The target is a DUF1871 domain-containing protein from Paenibacillus.

Target sequence: MDKNLNEIKEIINEWNPIKIEPLLDDEYTVEVQLINDYLQKHEDITFSDLGEKINDIFDNKFKGYFIKTEESFYIAKKILKTK

Starting minibinder sequence: HLSYEERMEFLYELFLEAILEALAEGLSEEEAEELFRERFSGYKGEKVRNFVSRMVKVYEYLKKLKEKGNIEEVFKLLELHAIRFEDYFGELIQ

In silico complex, binder last:
Amino acid sequence: MDKNLNEIKEIINEWNPIKIEPLLDDEYTVEVQLINDYLQKHEDITFSDLGEKINDIFDNKFKGYFIKTEESFYIAKKILKTK
Amino acid sequence: HLSYEERMEFLYELFLEAILEALAEGLSEEEAEELFRERFSGYKGEKVRNFVSRMVKVYEYLKKLKEKGNIEEVFKLLELHAIRFEDYFGELIQ
């Protein structure tokens, strides 16, 4: 539970999609929580569905600084492998 | 009585003004922390201490960029951090 949040956090921090500097350890806490909440509601989610959700989360928060990307689908694959 | 949006705009402007003032003065980390504590002294509690601590970390990085002459990046990063700080403004308002 908290272990899953930490694994998602590490993946998102390594990705750093808006390239923010300095990157604080708790930078993406809000986005990580939203991703985890979505995973808990959707047990058999595909990487395509999760990747779309990740794109929506970051686009909604950082419009103008984040552009929806195929990288989010790769990130979704990484996240689903840790389940 | 100010609306939530007006309070958020006030905090956004105060945040930007404080950082930009510190950068213009070339303040040390300790001096910047004092400035930020004073500027946000109207907000109380442990939330404000964490808020100021994060401001100082952002300031230290932006100061290094300014010293290297990377002024465009300073403004870009400040805007990105302001977007993130909107979440923290909400914590101060409650």

All structures and outcomes here come from computational prediction of the complex and its interface, not from measurement.

The first trial puts valine in place of binder Ile83 and tryptophan in place of Arg84, both in helix 4. Ile83 rests against target Phe62 and Tyr65. Arg84 forms salt bridges with target Glu27 and Glu31, hydrogen-bonds to the Glu27 backbone, and lies near the like-charged target Lys61. Relative to the start, predicted affinity is sharply lowered. No reliable bound arrangement emerges, so there are no new contacts to interpret. The start remains the working design.

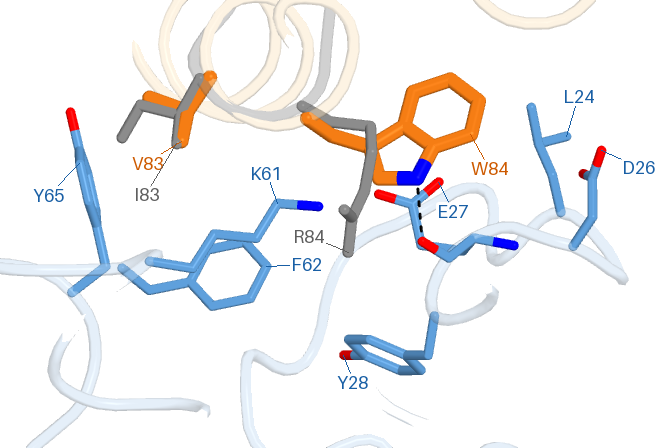
Valine in place of Ile83 and tryptophan in place of Arg84 near target Glu27, Phe62 and Tyr65, with old side chains gray, new ones orange and target residues blue. These views use one predicted model apiece and draw its polar contacts as dashes; some don't hold up in repeat predictions, and the text doesn't count them.

Next comes lysine in place of Glu73, a binder helix 4 residue with no lasting target contact. This appears to boost predicted binding. Lys73 forms a salt bridge with target Glu21, and binder Arg54 gains contacts with target Leu24 and Glu27. Reversing a negative charge near an acidic loop residue plausibly helps at this stage. Lys73 enters the working design.

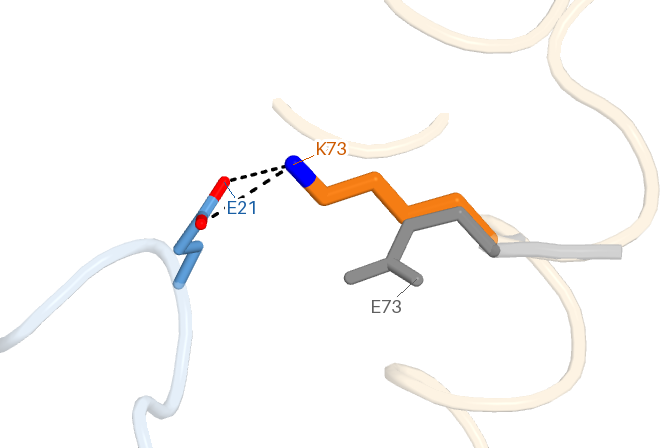
Lysine in place of Glu73, with target Glu21.

Binder Met8, in helix 1, has no regular partner on the target, while Arg84 pairs with target Glu27 and Glu31. With isoleucine in place of Met8 and serine in place of Arg84, the binder is expected to bind less strongly than the working design. Ile8 stays out of contact. Ser84 hydrogen-bonds to Glu27 but cannot form salt bridges, which may explain the decline, though neither mutation is isolated here.

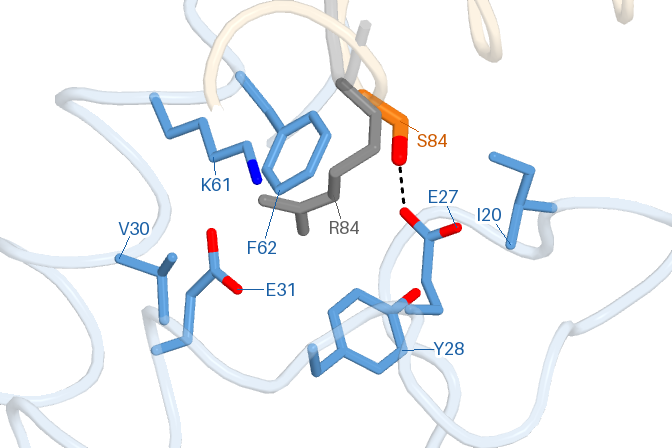
Serine in place of Arg84, near target Glu27, Glu31 and Phe62.

The next trial has histidine in place of both Tyr61 and Asp87. Binder Tyr61, in helix 3, lies against target Glu21 and Pro22 and hydrogen-bonds to Glu21; Asp87, in helix 4, forms a salt bridge with target Lys61. The pair is predicted to strongly disfavor complex formation. His61 keeps the tyrosine's contacts, whereas His87 finds no steady partner and binder Leu80 leaves target Ile18 and Ile20. The lost contacts point tentatively to position 87.

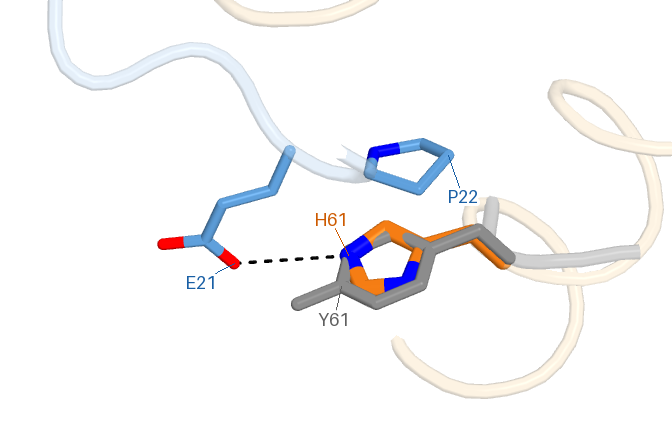
Histidine in place of binder Tyr61, with target Glu21 and Pro22.

Consider histidine in place of Asp87 alone, again replacing the partner of target Lys61. Relative to the working design, computed affinity is greatly lowered. His87 has no lasting contact, and binder Ile83 also loses its hold on Lys61. This mutation is enough for a large loss in the present setting, probably because a salt bridge goes and the histidine offers nothing in return.

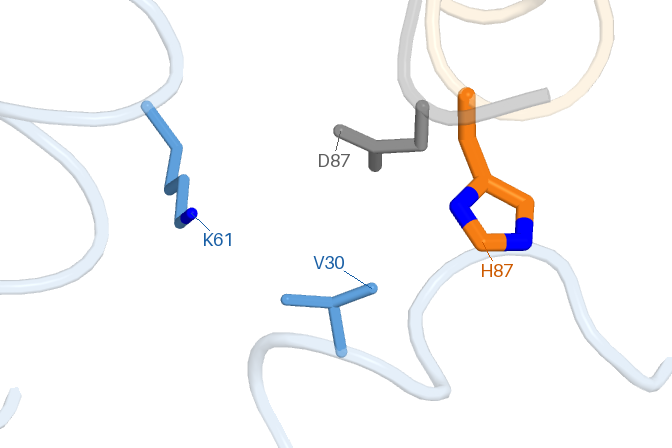
Histidine in place of Asp87, with target Val30 and Lys61.

Histidine in place of Asp87 is now combined with lysine in place of Arg54. Asp87 pairs with target Lys61, and Arg54, in binder helix 3, touches target Leu24 and pairs with Asp26 and Glu27. The combination appears to compromise modelled binding severely. The complex is too uncertain to yield contacts, and since His87 is already costly alone, the part played by Lys54 is unknown.

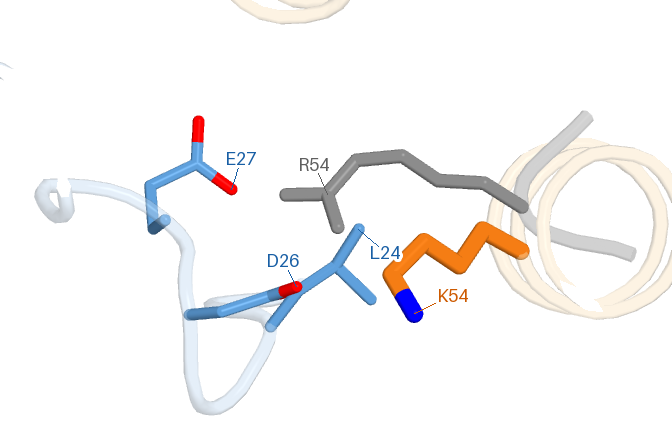
Lysine in place of Arg54, with target Leu24, Asp26 and Glu27.

Binder Lys57, in helix 3, leans on target Leu24, and Arg84 bridges to target Glu27 and Glu31. Given isoleucine in place of Lys57 and lysine in place of Arg84, the binder is predicted to bind less strongly. Ile57 only grazes target Pro22 and Leu24. Lys84 keeps the salt bridge to Glu31 but loses the one to Glu27. Each replacement is shorter than the original, and either loss of reach could matter.

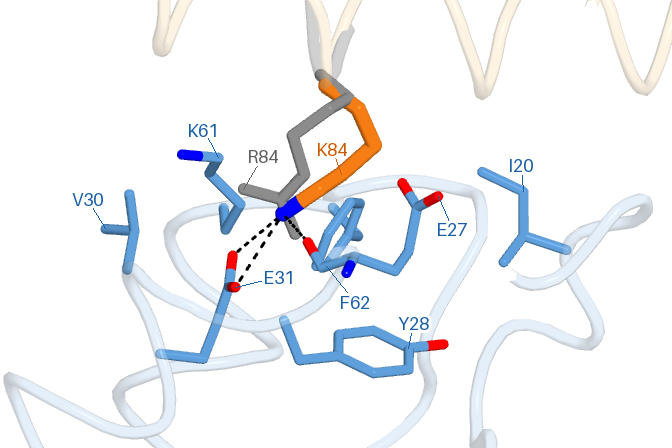
Lysine in place of Arg84, near target Glu27, Glu31 and Phe62.

Another trial puts glutamate in place of Lys57, which touches target Leu24, and methionine in place of helix 4 Leu80, which nestles against target Ile18, Ile20 and Tyr65. In the prediction, this likely disfavors complex formation. Both new residues keep the old partners, although binder Ile83 loses a backbone hydrogen bond to target Lys61. The contacts explain little; an added negative charge may suit the acidic target loop poorly.

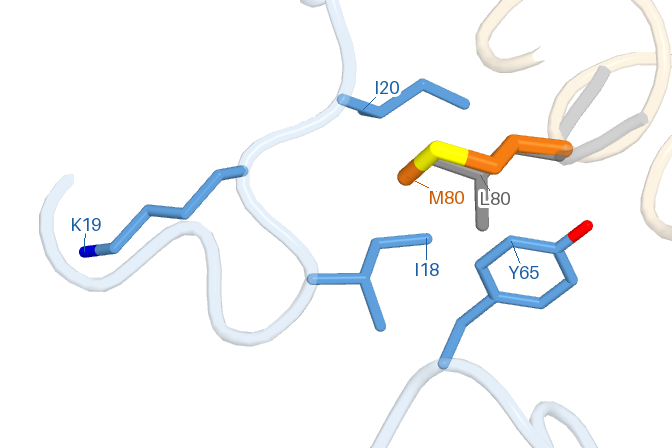
Methionine in place of Leu80, near target Ile18, Ile20 and Tyr65.

Consider histidine in place of binder Tyr61 with glutamine in place of Leu77. The tyrosine contacts target Glu21 and Pro22, and the leucine, in helix 4, rests on target Ile20 and Glu21. Predicted affinity is raised. Both replacements preserve those contacts, and Gln77 adds hydrogen bonds to the backbone of target Lys19 and Glu21. An amide can satisfy exposed loop backbone as leucine cannot, a plausible reason for the gain, though neither mutation is tested alone. Both join Lys73 in the working design.

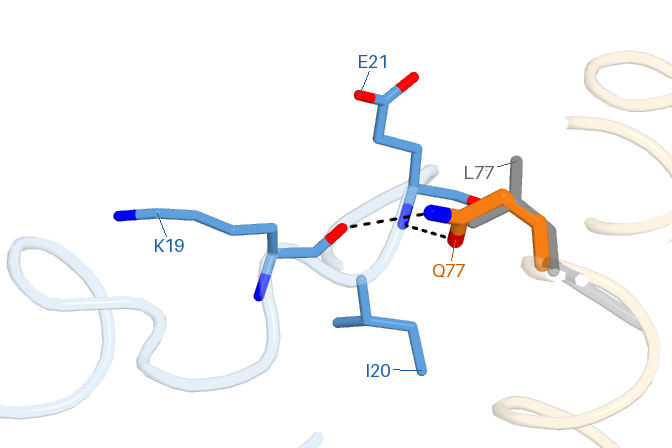
Glutamine in place of Leu77, with target Lys19, Ile20 and Glu21.

Serine in place of Arg84 is tried by itself, replacing the partner of target Glu27 and Glu31. It appears to compromise predicted binding. Ser84 hydrogen-bonds to the side chain and backbone of Glu27, and binder His81 gains hydrogen bonds to target Glu27 and the Pro22 backbone. With Asp87 still in the binder, these seem not to repay the lost salt bridges.

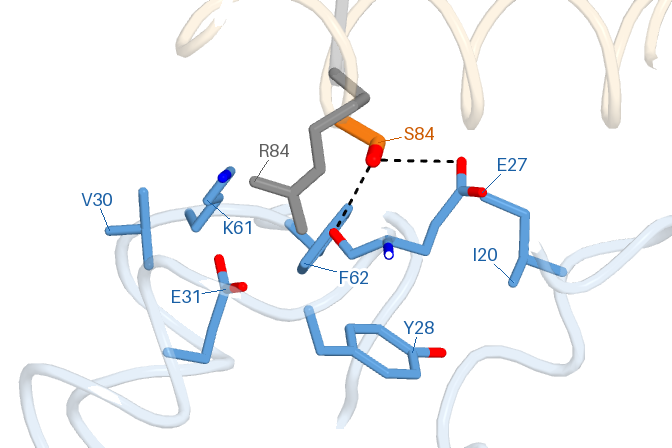
Serine in place of Arg84, near target Glu27, Glu31 and Lys61.

Binder Gln77 holds the backbone of target Lys19 and Glu21, and Asp87 pairs with target Lys61. With isoleucine in place of Gln77 and alanine in place of Asp87, the binder is expected to bind far less strongly. Ile77 merely rests against Glu21, and Ala87 makes no steady contact. Neither nonpolar side chain can supply the former polar interactions, so both may contribute.

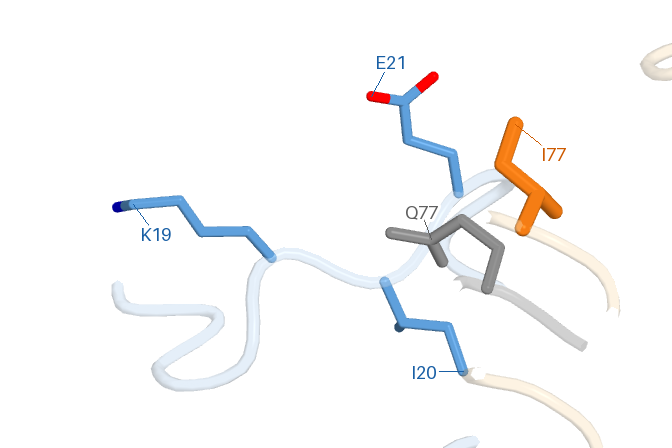
Isoleucine in place of Gln77, with target Lys19, Ile20 and Glu21.

Lysine in place of Arg54 now comes alone. The arginine touches target Leu24 and forms salt bridges with Asp26 and Glu27. As modelled, the mutation likely leaves complex formation about unaffected. Lys54 retains Leu24 and Asp26, suggesting that the link to Glu27 is dispensable. The working design keeps Arg54.

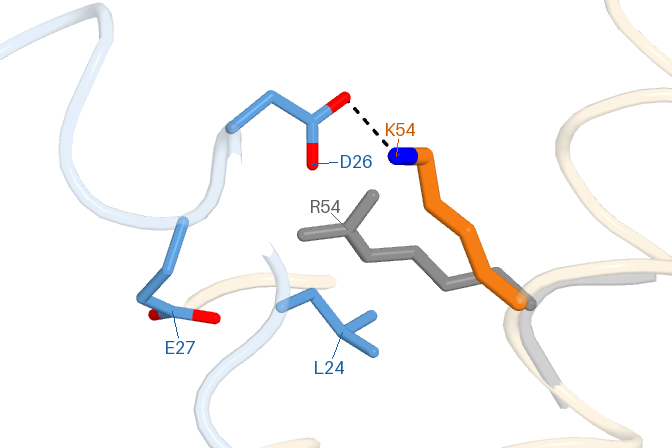
Lysine in place of Arg54, beside target Leu24, Asp26 and Glu27.

Consider histidine in place of Lys73, which pairs with target Glu21, and phenylalanine in place of Arg84, which pairs with target Glu27 and Glu31. Relative to the working design, predicted affinity is much lower. His73 hydrogen-bonds to Glu21, and Phe84 settles among target Ile20, Glu27, Tyr28 and Phe62. The salt bridges at both positions are gone, and binder Asp87 now sits near the like-charged Glu31. Extra packing apparently cannot offset the poorer match of charges.

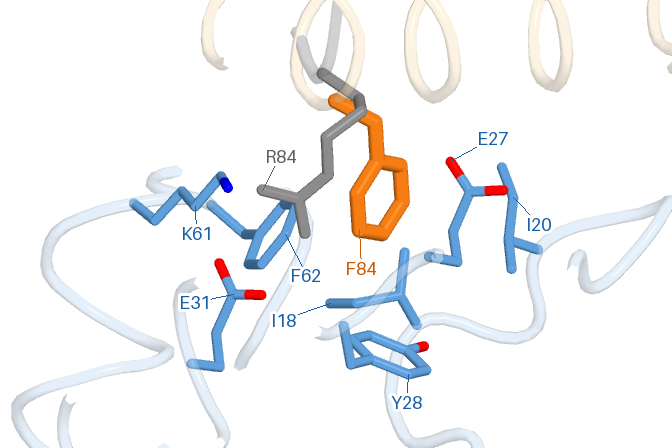
Phenylalanine in place of Arg84, near target Ile20, Glu27, Tyr28 and Phe62.

The next trial has isoleucine in place of binder Leu65, a helix 3 residue that just brushes target Glu21, and asparagine in place of Lys73, which forms a salt bridge with that glutamate. This appears to weaken computed binding. Both new residues scarcely reach Glu21. The lost salt bridge may matter in this design, but an effect of the branched isoleucine on helix 3 cannot be excluded.

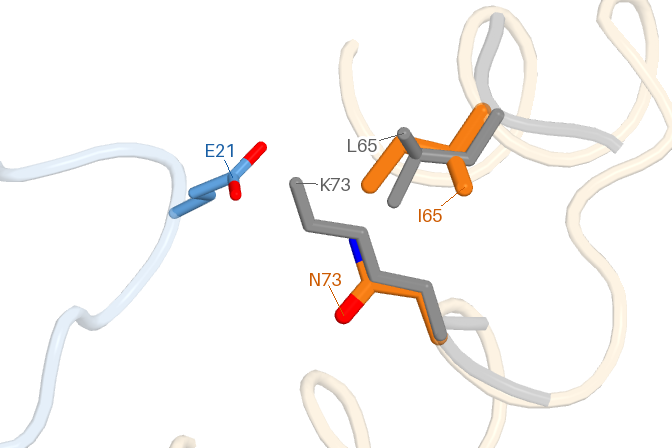
Isoleucine in place of binder Leu65 and asparagine in place of Lys73, with target Glu21.

Binder Arg84 pairs with target Glu27 and Glu31, and Asp87, a helical turn along, with target Lys61. Given serine in place of Arg84 and histidine in place of Asp87, the binder is predicted to bind more strongly. Ser84 hydrogen-bonds to Glu27 and touches target Phe62, while His87 lies against target Thr29. Binder His81 adds hydrogen bonds to target Glu27 and the Pro22 backbone, and binder Lys76 meets target Tyr65.

Each mutation alone is unfavorable, serine in this same design and histidine in an earlier one, so their effects seem to depend on each other. Perhaps removing the long arginine lets helix 4 settle where histidine can reach Thr29, while removing the aspartate avoids leaving an unbalanced negative charge near Glu31. Both are carried into the working design.

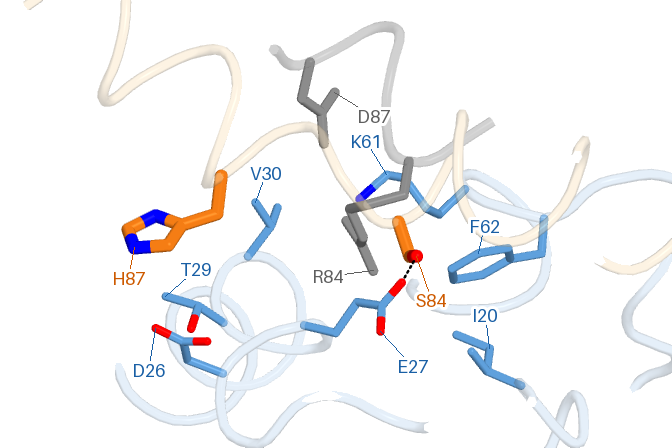
Serine in place of Arg84 and histidine in place of Asp87, near target Glu27, Thr29, Lys61 and Phe62.

Leucine in place of Lys73 again replaces the charged partner of target Glu21. It is predicted to leave complex formation essentially unaffected. Leu73 hardly contacts Glu21, so the salt bridge seems dispensable here, possibly because binder His61, Gln77 and His81 already hold that loop. Lys73 stays.

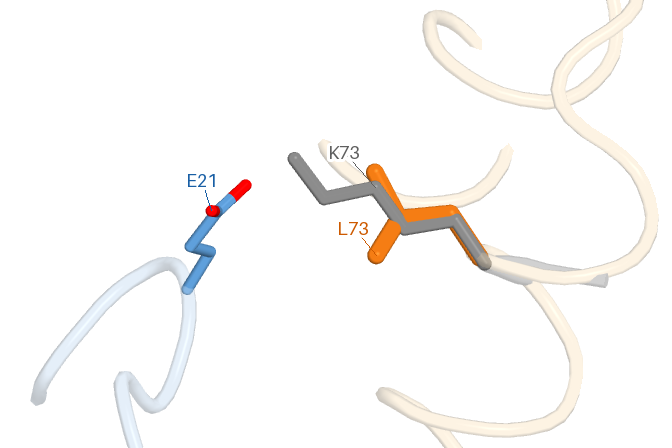
Leucine in place of Lys73, with target Glu21.

Consider valine in place of Lys76 and phenylalanine in place of His87, binder helix 4 residues that rest on target Tyr65 and Thr29, respectively. Computed affinity is neither clearly raised nor lowered. Each replacement keeps the same partner, suggesting that these contacts depend more on packing than on charge or hydrogen bonding. The working design is unchanged.

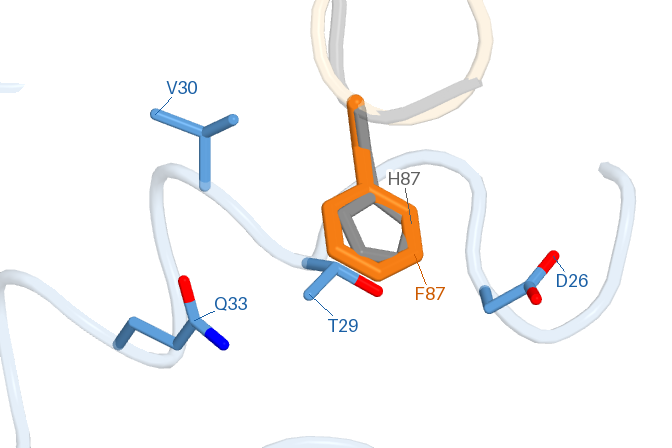
Phenylalanine in place of His87, near target Asp26, Thr29 and Val30.

Also in binder helix 4, glutamate goes in place of Ile71, which has no steady target contact, and proline in place of Leu80, which now leans on target Tyr65. The pair appears to compromise predicted binding. Glu71 remains out of contact. Pro80 touches target Ile18 and Tyr65, but binder Lys76 leaves Tyr65, and His81 loses its packing against target Glu21 and its hydrogen bond to the Pro22 backbone. A distorted helix could explain these neighboring losses.

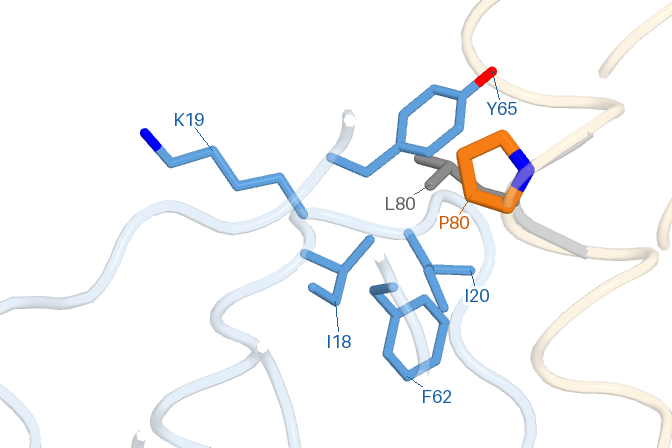
Proline in place of Leu80, near target Ile18, Ile20 and Tyr65.

If the only mutation is proline in place of Leu80, the neighbor of target Tyr65, the binder is expected to bind less strongly. Pro80 still touches Tyr65, yet the same Lys76 and His81 contacts disappear from the binder, so those losses do not require Glu71. Proline lacks the backbone hydrogen needed for regular helical bonding and probably disturbs the middle of helix 4.

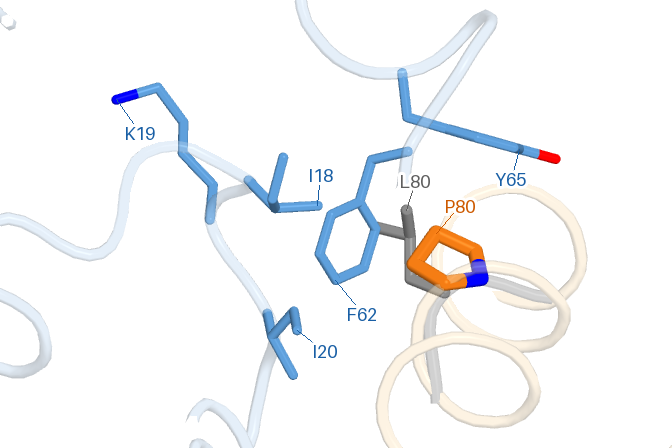
Proline in place of Leu80, beside target Ile20, Phe62 and Tyr65.

The best design overall is the working design formed when Ser84 and His87 arrive together. It also carries His61, Lys73 and Gln77, and is predicted to bind far better than the start, with a confidently modelled interface.

Final sequence: HLSYEERMEFLYELFLEAILEALAEGLSEEEAEELFRERFSGYKGEKVRNFVSRMVKVYEHLKKLKEKGNIEKVFKQLELHAISFEHYFGELIQ

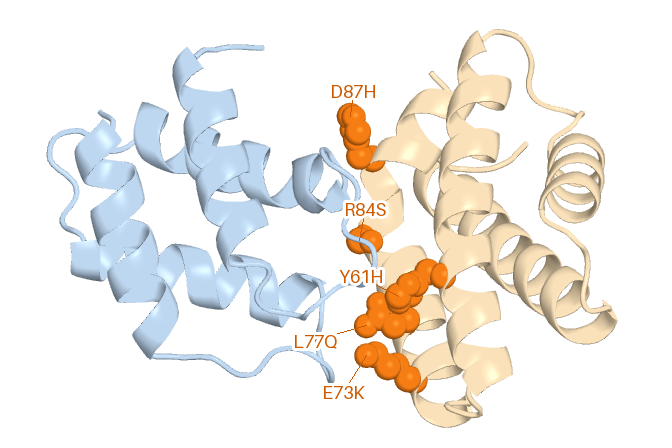
The whole final complex, with the target pale blue, the binder pale orange and side chains that differ from the start as orange spheres.

The predictions favor a binder whose helices 3 and 4 hold the target loop from Lys19 to Asp26, and the adjoining Glu27, through both hydrogen bonds and packing. Binder Gln77 and His81 supply polar side chains for the loop backbone, and a ring at binder position 61 meets target Glu21 and Pro22. Arginine or lysine at 54 suits target Asp26, and Lys57 covers target Leu24. At 73, lysine is favored over glutamate, though leucine does about as well in the final setting.

Further along, the modelled interface sets the nonpolar binder Leu80 and Ile83 against target Tyr65, pairs binder Glu86 with target Lys61, and has binder Tyr88 hydrogen-bonding to target Asp26 and the Glu27 backbone; positions 81, 86 and 88 are never varied. Binder positions 84 and 87 are best chosen together: a small hydrogen-bonding serine toward target Glu27, with a ring such as histidine or phenylalanine against target Thr29. The predictions argue against changing only half of the original Arg84 and Asp87 pair, and against proline at 80. Less certainly, since they appear only alongside other mutations, bulky aromatics at 84, isoleucine at 77, and isoleucine or glutamate at 57 are also disfavored.